# Fitting a nanobody to a bacterial glyoxalase

The surface this nanobody covers on its target, a bacterial glyoxalase, is made of two helical stretches with neighbouring loops and a little strand. It mixes charged side chains, hydrophobic patches and exposed backbone. Every structure and outcome described here comes from computation, not measurement.

Target sequence: MTLRPFHLAFPVRDLSEARAFYGDLLGCSEGRSSAEWVDFEFFGHQLVAHLGGNAGDRASNEVDGHDVPVPHFGVLLEMGDWQKLADRLIAAGTDFAMEPTIRFKGQPGEQATMFFRDPSGNALEFKAFADDAMIFAR

Starting nanobody: EVQLVESGGGLVQPGGSLTLSCAASGFTVSDYNMAWYRQAPGKKRELVAAILRNGKTYYMDSVKGRFTISRDNAKNSVYLQMNSLRAEDTAVYYCARDGLANRSDNSWGQGTLVTVSS

In silico complex, binder last:
Amino acid sequence: MTLRPFHLAFPVRDLSEARAFYGDLLGCSEGRSSAEWVDFEFFGHQLVAHLGGNAGDRASNEVDGHDVPVPHFGVLLEMGDWQKLADRLIAAGTDFAMEPTIRFKGQPGEQATMFFRDPSGNALEFKAFADDAMIFAR
Amino acid sequence: EVQLVESGGGLVQPGGSLTLSCAASGFTVSDYNMAWYRQAPGKKRELVAAILRNGKTYYMDSVKGRFTISRDNAKNSVYLQMNSLRAEDTAVYYCARDGLANRSDNSWGQGTLVTVSS
């Protein structure tokens, strides 16, 4: 059974800027739109950018020696897709909150992760596991 | 049918230049993000340069200042100008339509070999 798409709405300070980031840089197709919001096909999920200012200051937690912003959103990708995205973001000069890195290398639960912000300050995280059976492991 | 056909590879001396070409058919290059990737023997395929739908370009640090990606919409083609070539640039170079967030957009060419050797 195929998982149903997740839906998330988030604030942006400017729709053209959001289109450049989500549409052009990340490659999301657009769905419906208005003067005040735009739908993005975001790795198979529906994300809606609403014109409403910056994300504002956010809490963070320390994870693996880094301050991790909360809230954040993103997708668990296959490792190859994660690497392609990481390469694109590095080439674009992205200011990472956590640079692309591999955790637990060579162990069960080996995972890639990265954190960065969109132009409005929304925090994104993309992860990939070497073995998807480990996504929900205890 | 989406096709990407690379050409322009060959043998070149260090410090030399080459221009790679990618002829696209079945879609309009300016409607998509396009990229060049390369793969050296025994290594992972890596991004070299990208040109987005809006015309903005990005480069990996290893090639920045030496390589230039461009497109010619009238010819439906993408180019990679490679200058000041080094031995570490030896690889098979692939043109790609790179969907990232939209996997159905992904397409690859067959590759063209660039060898940088004395």
């Amino acid at each position: 059974m195929t998982l149903r798409p997740f839906h998330l709405a988030f604030p942006v300070r400017d729709l053209s800027e959001a289109r450049a980031f989500y549409g052009d840089l990340l490659g999301c197709s657009e769905g419906r739109s208005s003067a005040e919001w735009v739908d993005f096909e975001f790795f198979g999920h529906q994300l809606v950018a609403h014109l409403g200012g910056n994300a504002g200051d956010r809490a963070s937690n320390e994870v693996d020696g880094h301050d991790v912003p909360v809230p954040h959103f993103g997708v668990l990708l296959e490792m190859g897709d994660w690497q392609k995205l990481a390469d694109r973001l590095i080439a674009a000069g992205t200011d990472f909150a956590m640079e692309p890195t591999i955790r637990f290398k060579g162990q069960p639960g080996e995972q890639a992760t990265m954190f960065f912000r969109d132009p409005s300050g929304n925090a994104l995280e993309f992860k990939a596991f070497a073995d998807d059976a480990m996504i929900f492991a205890r | 049918e989406v096709q990407l056909v690379e050409s322009g590879g060959g043998l070149v001396q260090p410090g030399g230049s080459l221009t790679l070409s990618c002829a696209a058919s079945g879609f309009t290059v300016s409607d998509y993000n396009m990229a060049w990737y390369r793969q050296a023997p025994g290594k992972k395929r890596e991004l070299v340069a990208a040109i987005l739908r809006n015309g903005k370009t990005y480069y990996m640090d290893s090639v920045k200042g030496r390589f230039t990606i461009s497109r010619d919409n009238a010819k439906n083609s993408v180019y990679l100008q490679m200058n000041s070539l080094r031995a570490e640039d030896t690889a098979v170079y692939y043109c790609a339509r790179d969907g990232l967030a939209n996997r159905s957009d992904n397409s690859w060419g067959q590759g063209t070999l660039v060898t940088v050797s004395s």

Residues are numbered sequentially along each chain, not by an antibody scheme. Each mutant is built on, and compared with, the template, meaning the best design so far.

## The end of CDR3 and the CDR2 turn

The binder's N106, late in CDR3, only grazes target K84. What does N106->G do?

The mutant ranks far worse, and no reliable binding pose emerges. So slight a contact does not explain this, though glycine's flexibility may unsettle the loop. The starting design remains the template.

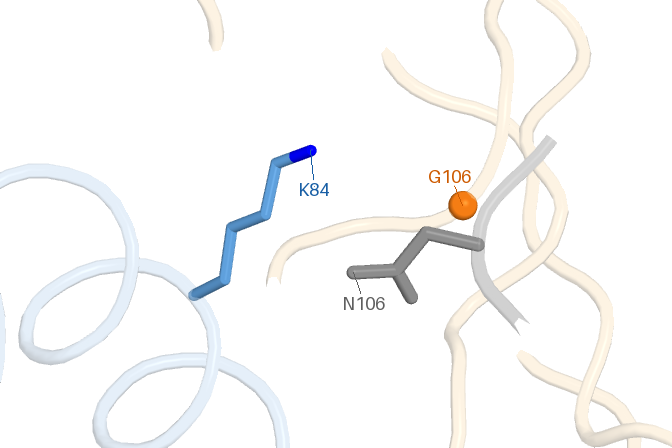
N106->G near target K84, with the old side chain in gray, the new one in orange and the target in blue. In every panel, a dashed line is a polar contact in that particular model; the description keeps to bonds found in a majority of the models.

In CDR2, R53 rests against target G23, hydrogen-bonds to its backbone and forms a salt bridge with target D24, to which binder N54 also hydrogen-bonds. How does R53->K/N54->S fare?

The modelled interface improves, and this mutant becomes the template. The salt bridge goes, but K53 keeps the bond to G23, both new residues make backbone hydrogen bonds to D24, and S54 also bonds to it through its side chain. The turn may sit more snugly, though neither change can be credited alone.

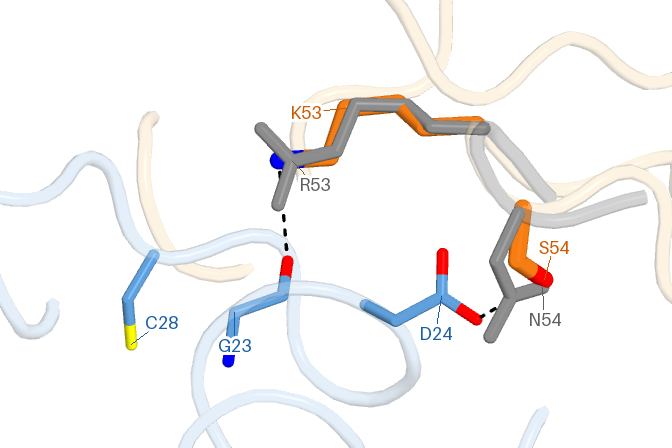
R53->K/N54->S beside target G23, D24 and C28.

## The CDR3 tip, together with CDR2

Binder S54 now holds target D24. In CDR3, A101 pairs its backbone with those of target L26 and F43 and nestles against target C28 and F43. What follows from S54->D/A101->D?

The pair is predicted to be strongly deleterious, leaving no trustworthy pose. One new carboxylate could repel target D24, and the other could be costly to bury among nonpolar groups.

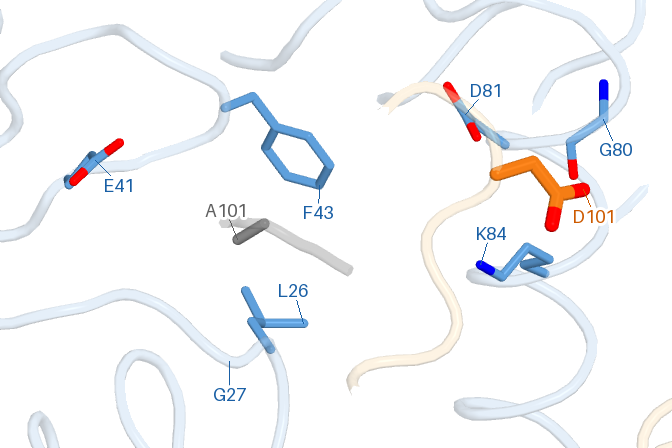
A101->D, laid onto the template's pose, near target L26, G27, E41 and F43.

Binder K53 hydrogen-bonds to target G23 and D24, while binder L100 lies against target L26, K84, L85 and R88. How does the complex respond to K53->T/L100->Y?

The modelled interaction gets much weaker, and the nanobody cannot be placed with confidence. Tyrosine may be too bulky for the leucine's site, or branched threonine may disturb the CDR2 turn.

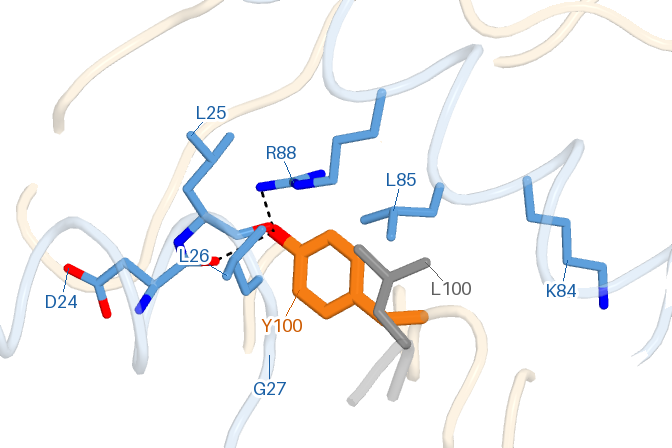
L100->Y among target L25, L26, K84, L85 and R88.

Suppose both tip residues change, L100 against the target's K84 helix and A101 against target C28 and F43. Where does L100->V/A101->L rank?

It ranks far worse, with no dependable pose. Shifting bulk from one position to the next may leave a gap at the first and crowd the second.

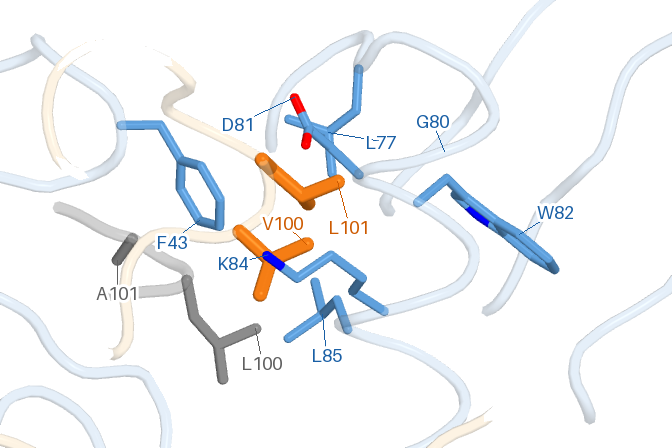
L100->V/A101->L, laid onto the template's pose, near target F43, D81, K84 and L85.

What about S54->Y/A101->L, replacing the serine bonded to target D24 and the alanine paired with the backbone of target L26 and F43?

This combination is predicted to destabilize the complex severely, and no convincing arrangement is found. Both sites rely on backbone hydrogen bonds, whose close approach larger side chains could obstruct.

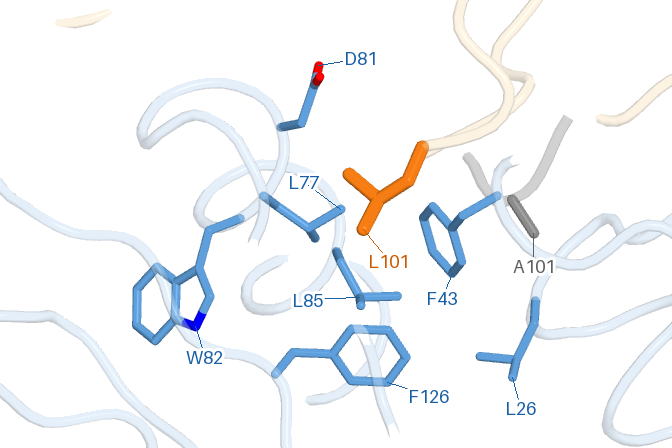
A101->L, laid onto the template's pose, near target L26, F43, L85 and F126.

Now take binder L100 alone, seated among target L26, K84, L85 and R88. What does L100->W bring?

The modelled interface deteriorates sharply, and the pose becomes uncertain. Tryptophan is also hydrophobic, so the likely trouble is the size and rigidity of its rings.

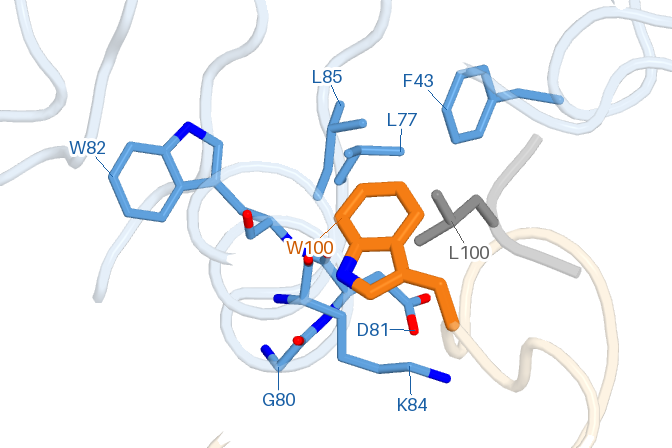
L100->W, laid onto the template's pose, near target F43, D81, K84 and L85.

In CDR2, Y59 just brushes target A91, whereas the methyl of binder A101 meets target C28 and F43. How does Y59->I/A101->F compare?

It ranks far below the template and yields no reliable pose. A phenyl ring could crowd the alanine's site, but a contribution from I59 cannot be excluded.

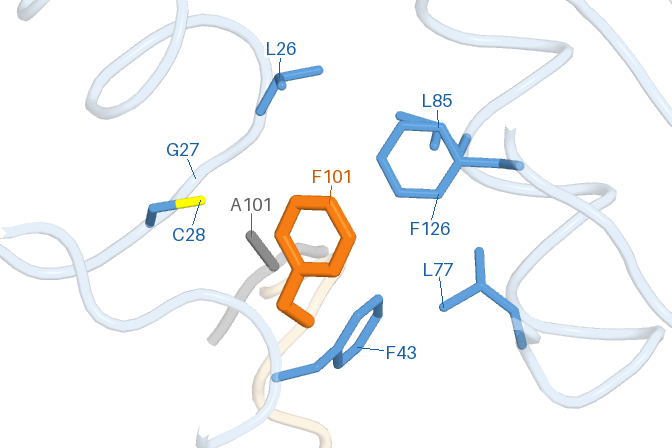
A101->F among target L26, C28, F43 and F126.

The ring of binder Y58 covers target L25, A91 and A92. What happens with Y58->F/A101->R, which removes its hydroxyl and also replaces the alanine beside target F43?

The changes are predicted to be highly deleterious, with no settled pose. A long, charged arginine in a tight, largely nonpolar spot seems the likelier cause, although the two effects are not separated.

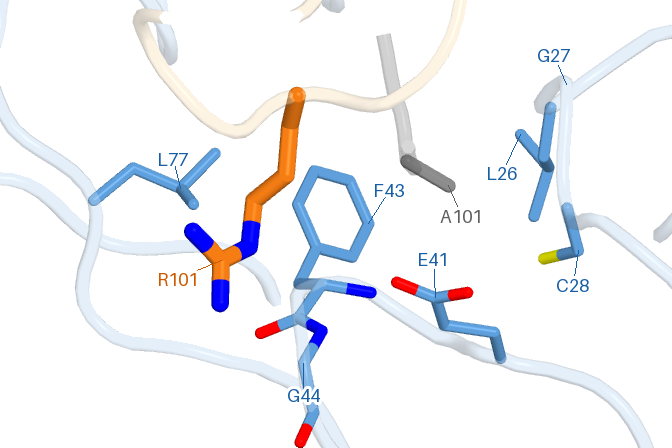
A101->R, laid onto the template's pose, near target L26, C28, E41 and F43.

And A101->L by itself, at the position that bonds to the backbone of target L26 and F43 and touches target C28?

The mutant ranks worse, so the template stands. L101 keeps the backbone bonds and contacts target L26, C28, F42 and F126, but binder L52 loses target R88 and binder L100 loses target L85. Making room for leucine apparently disturbs the fit elsewhere. The steeper falls with L100->V or S54->Y suggest that those changes add harm, at least alongside L101.

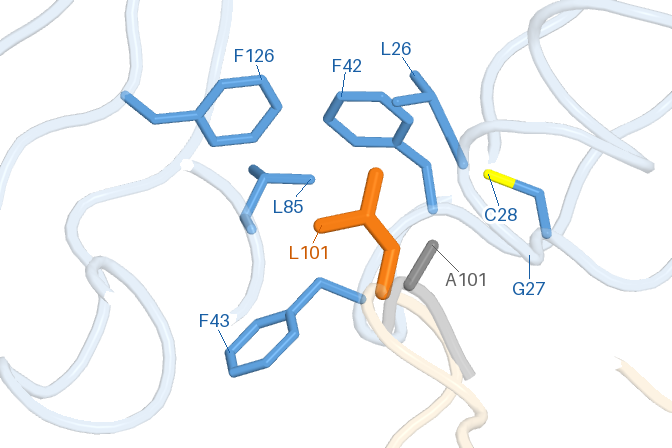
A101->L among target L26, C28, F42, F43 and F126.

## CDR1 and the target backbone

In CDR1, N33 hydrogen-bonds to the backbone of target D24. What does one extra methylene do in N33->Q?

The change is predicted to be beneficial and joins K53 and S54 in the template. Q33 bonds to the backbone of target D24 and L25, and also to target R88. Its longer reach probably links the two helical stretches, outweighing the packing that binder L52, Y58 and L100 lose with target R88, L25 and L85, respectively.

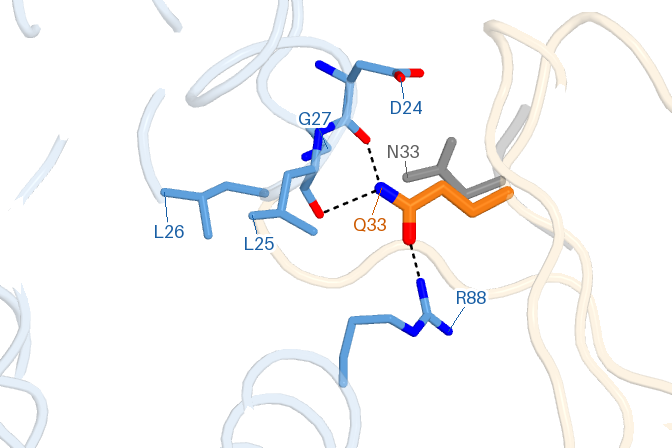
N33->Q beside target D24, L25 and R88.

With binder Q33 bridging target D24, L25 and R88, and binder K53 bonded to target G23 and D24, what comes of Q33->F/K53->R?

The modelled interaction becomes far weaker. F33 leans on R88 but cannot replace the amide's hydrogen bonds. R53 keeps lysine's bonds and adds one to the backbone of target C28. In CDR3, L100 trades target L26 for F43, D81 and L85, and A101 loses its backbone bond to L26. The lost polar links probably matter most, though neither change is tested alone.

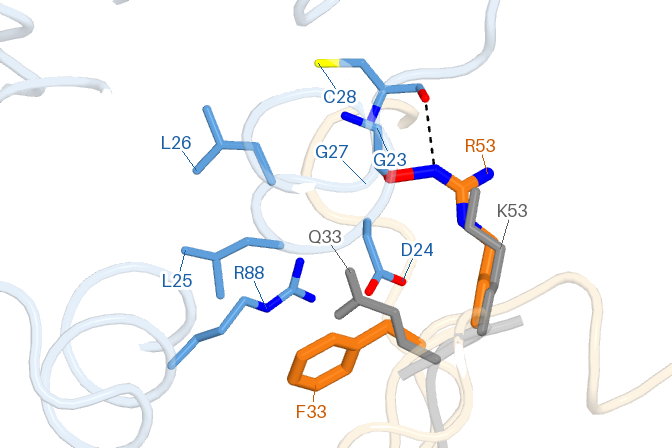
Q33->F/K53->R near target G23, D24, C28 and R88.

## Around the target's R88 helix and the G27 loop

Binder Y58 now lies on target A91 and A92, and R103 in CDR3 rests against target D81 in a salt bridge. Which way does Y58->L/R103->L go?

It is predicted to stabilize the complex, and both changes enter the template. L58 keeps A91 and A92 and reaches target R88, while L103 still touches D81 without the charge pairing. The framework joins in: Y37 hydrogen-bonds to R88, L47 presses against it, and M60 meets A91. A smaller residue at 58 may let this face settle closer, but the gain belongs to the pair.

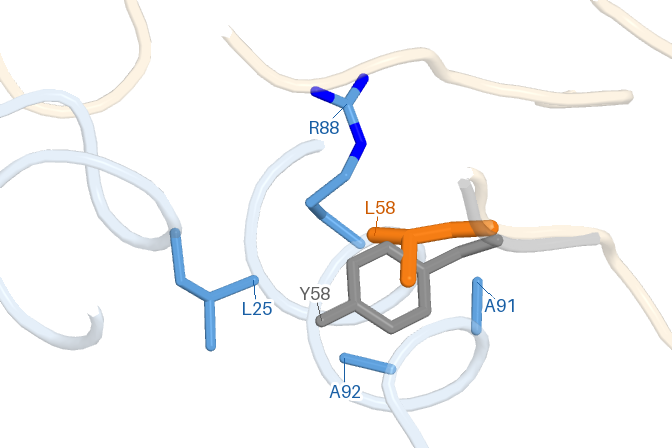
Y58->L beside target L25, R88, A91 and A92.

Binder A50 sits against target R88, and binder N102 hydrogen-bonds to target S29. What is the effect of A50->S/N102->A?

The modelled interface deteriorates. S50 makes no lasting contact, and A102 only skims target G27, S29 and E41. Binder L100 regains target L85, but binder Y37 and L47 let go of R88, and Q33 loses its bond to target L25. Both the missing S29 bond and the looser hold on R88 could contribute.

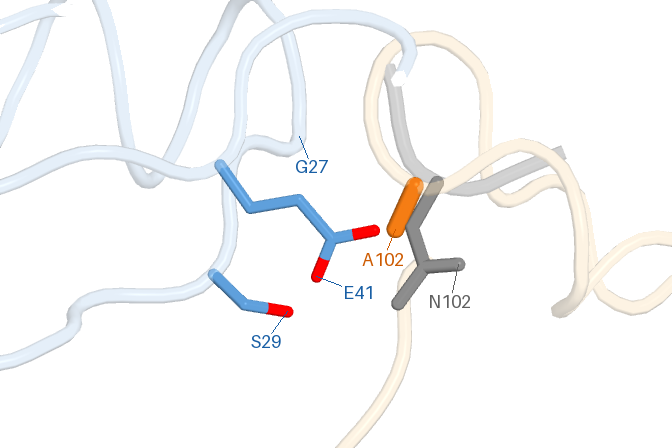
N102->A near target G27, S29 and E41.

Binder A101 touches target G27, C28 and F43, besides its backbone bonds to target L26 and F43. What if A101->G removes the methyl?

The change is predicted to be neutral, and the template keeps alanine. G101 loses the packing but retains the backbone bonds, and binder N102 gains a backbone bond with target G27. The main chain seems to do most of the work here.

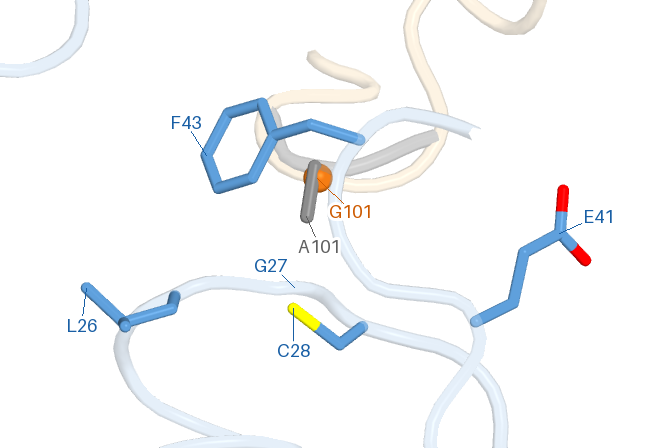
A101->G beside target L26, G27, C28 and F43.

Binder L58 fits against target R88, A91 and A92. How does L58->W rank?

It ranks far worse. W58 keeps A91 and A92 but loses R88. Binder Y37 also loses its bond to R88, while binder L52 and M60 part from target L25 and A91. The large indole probably props this face away from the target.

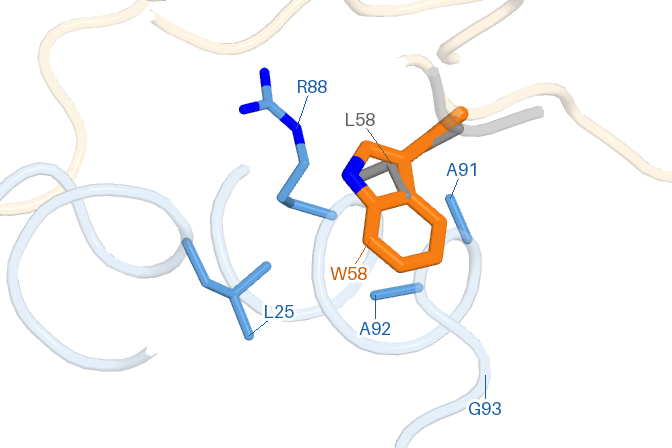
L58->W near target L25, R88, A91 and A92.

Binder A35 in CDR1 hardly reaches target R88, and binder Y59 is just as marginal at target A91. What does A35->D/Y59->L do?

The modelled interaction gets weaker, and the template is kept. D35 forms a salt bridge with R88, while L59 stays peripheral. Binder Q33 and Y37 gain packing with target R88 and K84, but Q33 loses its bond to target L25, and binder A50 and M60 lose R88 and A91. The salt bridge may not repay the cost of burying a charge and displacing its neighbours, though L59 could share the blame.

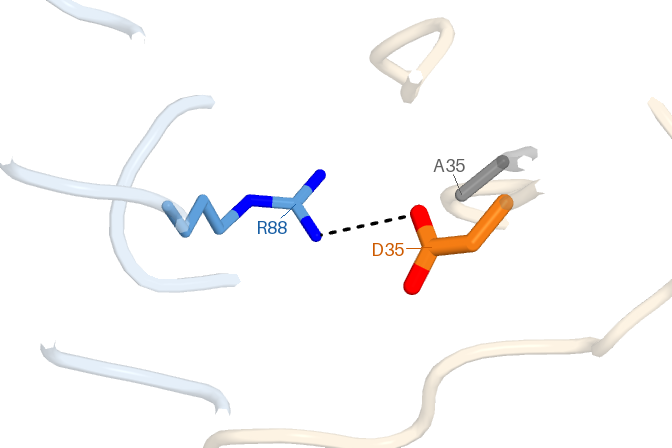
A35->D beside target R88.

## The interface as a whole

The best design carries N33->Q/R53->K/N54->S/Y58->L/R103->L. It ranks far better than the start, and its interface is predicted with confidence.

Final nanobody: EVQLVESGGGLVQPGGSLTLSCAASGFTVSDYQMAWYRQAPGKKRELVAAILKSGKTLYMDSVKGRFTISRDNAKNSVYLQMNSLRAEDTAVYYCARDGLANLSDNSWGQGTLVTVSS

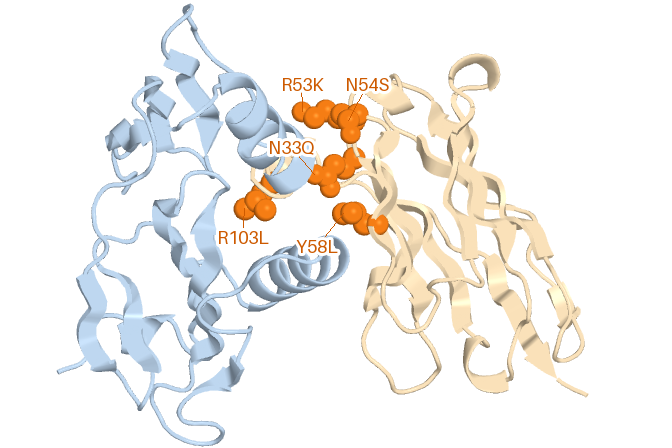
The final complex, with the target in pale blue, the binder in pale orange and the side chains that differ from the start as orange spheres.

What, then, does this target want? The predictions favor a binder that surrounds target R88, with hydrogen bonds from Q33 and Y37, compact nonpolar packing from L47, A50, L58 and L100, and an acid at 98 that pairs with both R88 and target K84. Several of these residues are never varied, so their role is inferred from contacts alone.

Along target G23 to S29, the predictions favor hydrogen bonds, many involving backbone. On the binder, that means a long amide at 33, lysine and serine together at 53 and 54, and alanine or glycine at 101, where the main chain meets target L26 and F43. Binder N102 supplies the link to target S29.

They disfavor tryptophan at binder positions 58 and 100, bulk at 101, and glycine at 106 despite that position's slight contact. Nor is a salt bridge a gain in itself: mutants that give one up at 53 or 103 rank better, while the mutant that adds one at 35 ranks worse, each alongside another change. On this surface, the predictions favor side chains sized to let the backbones meet.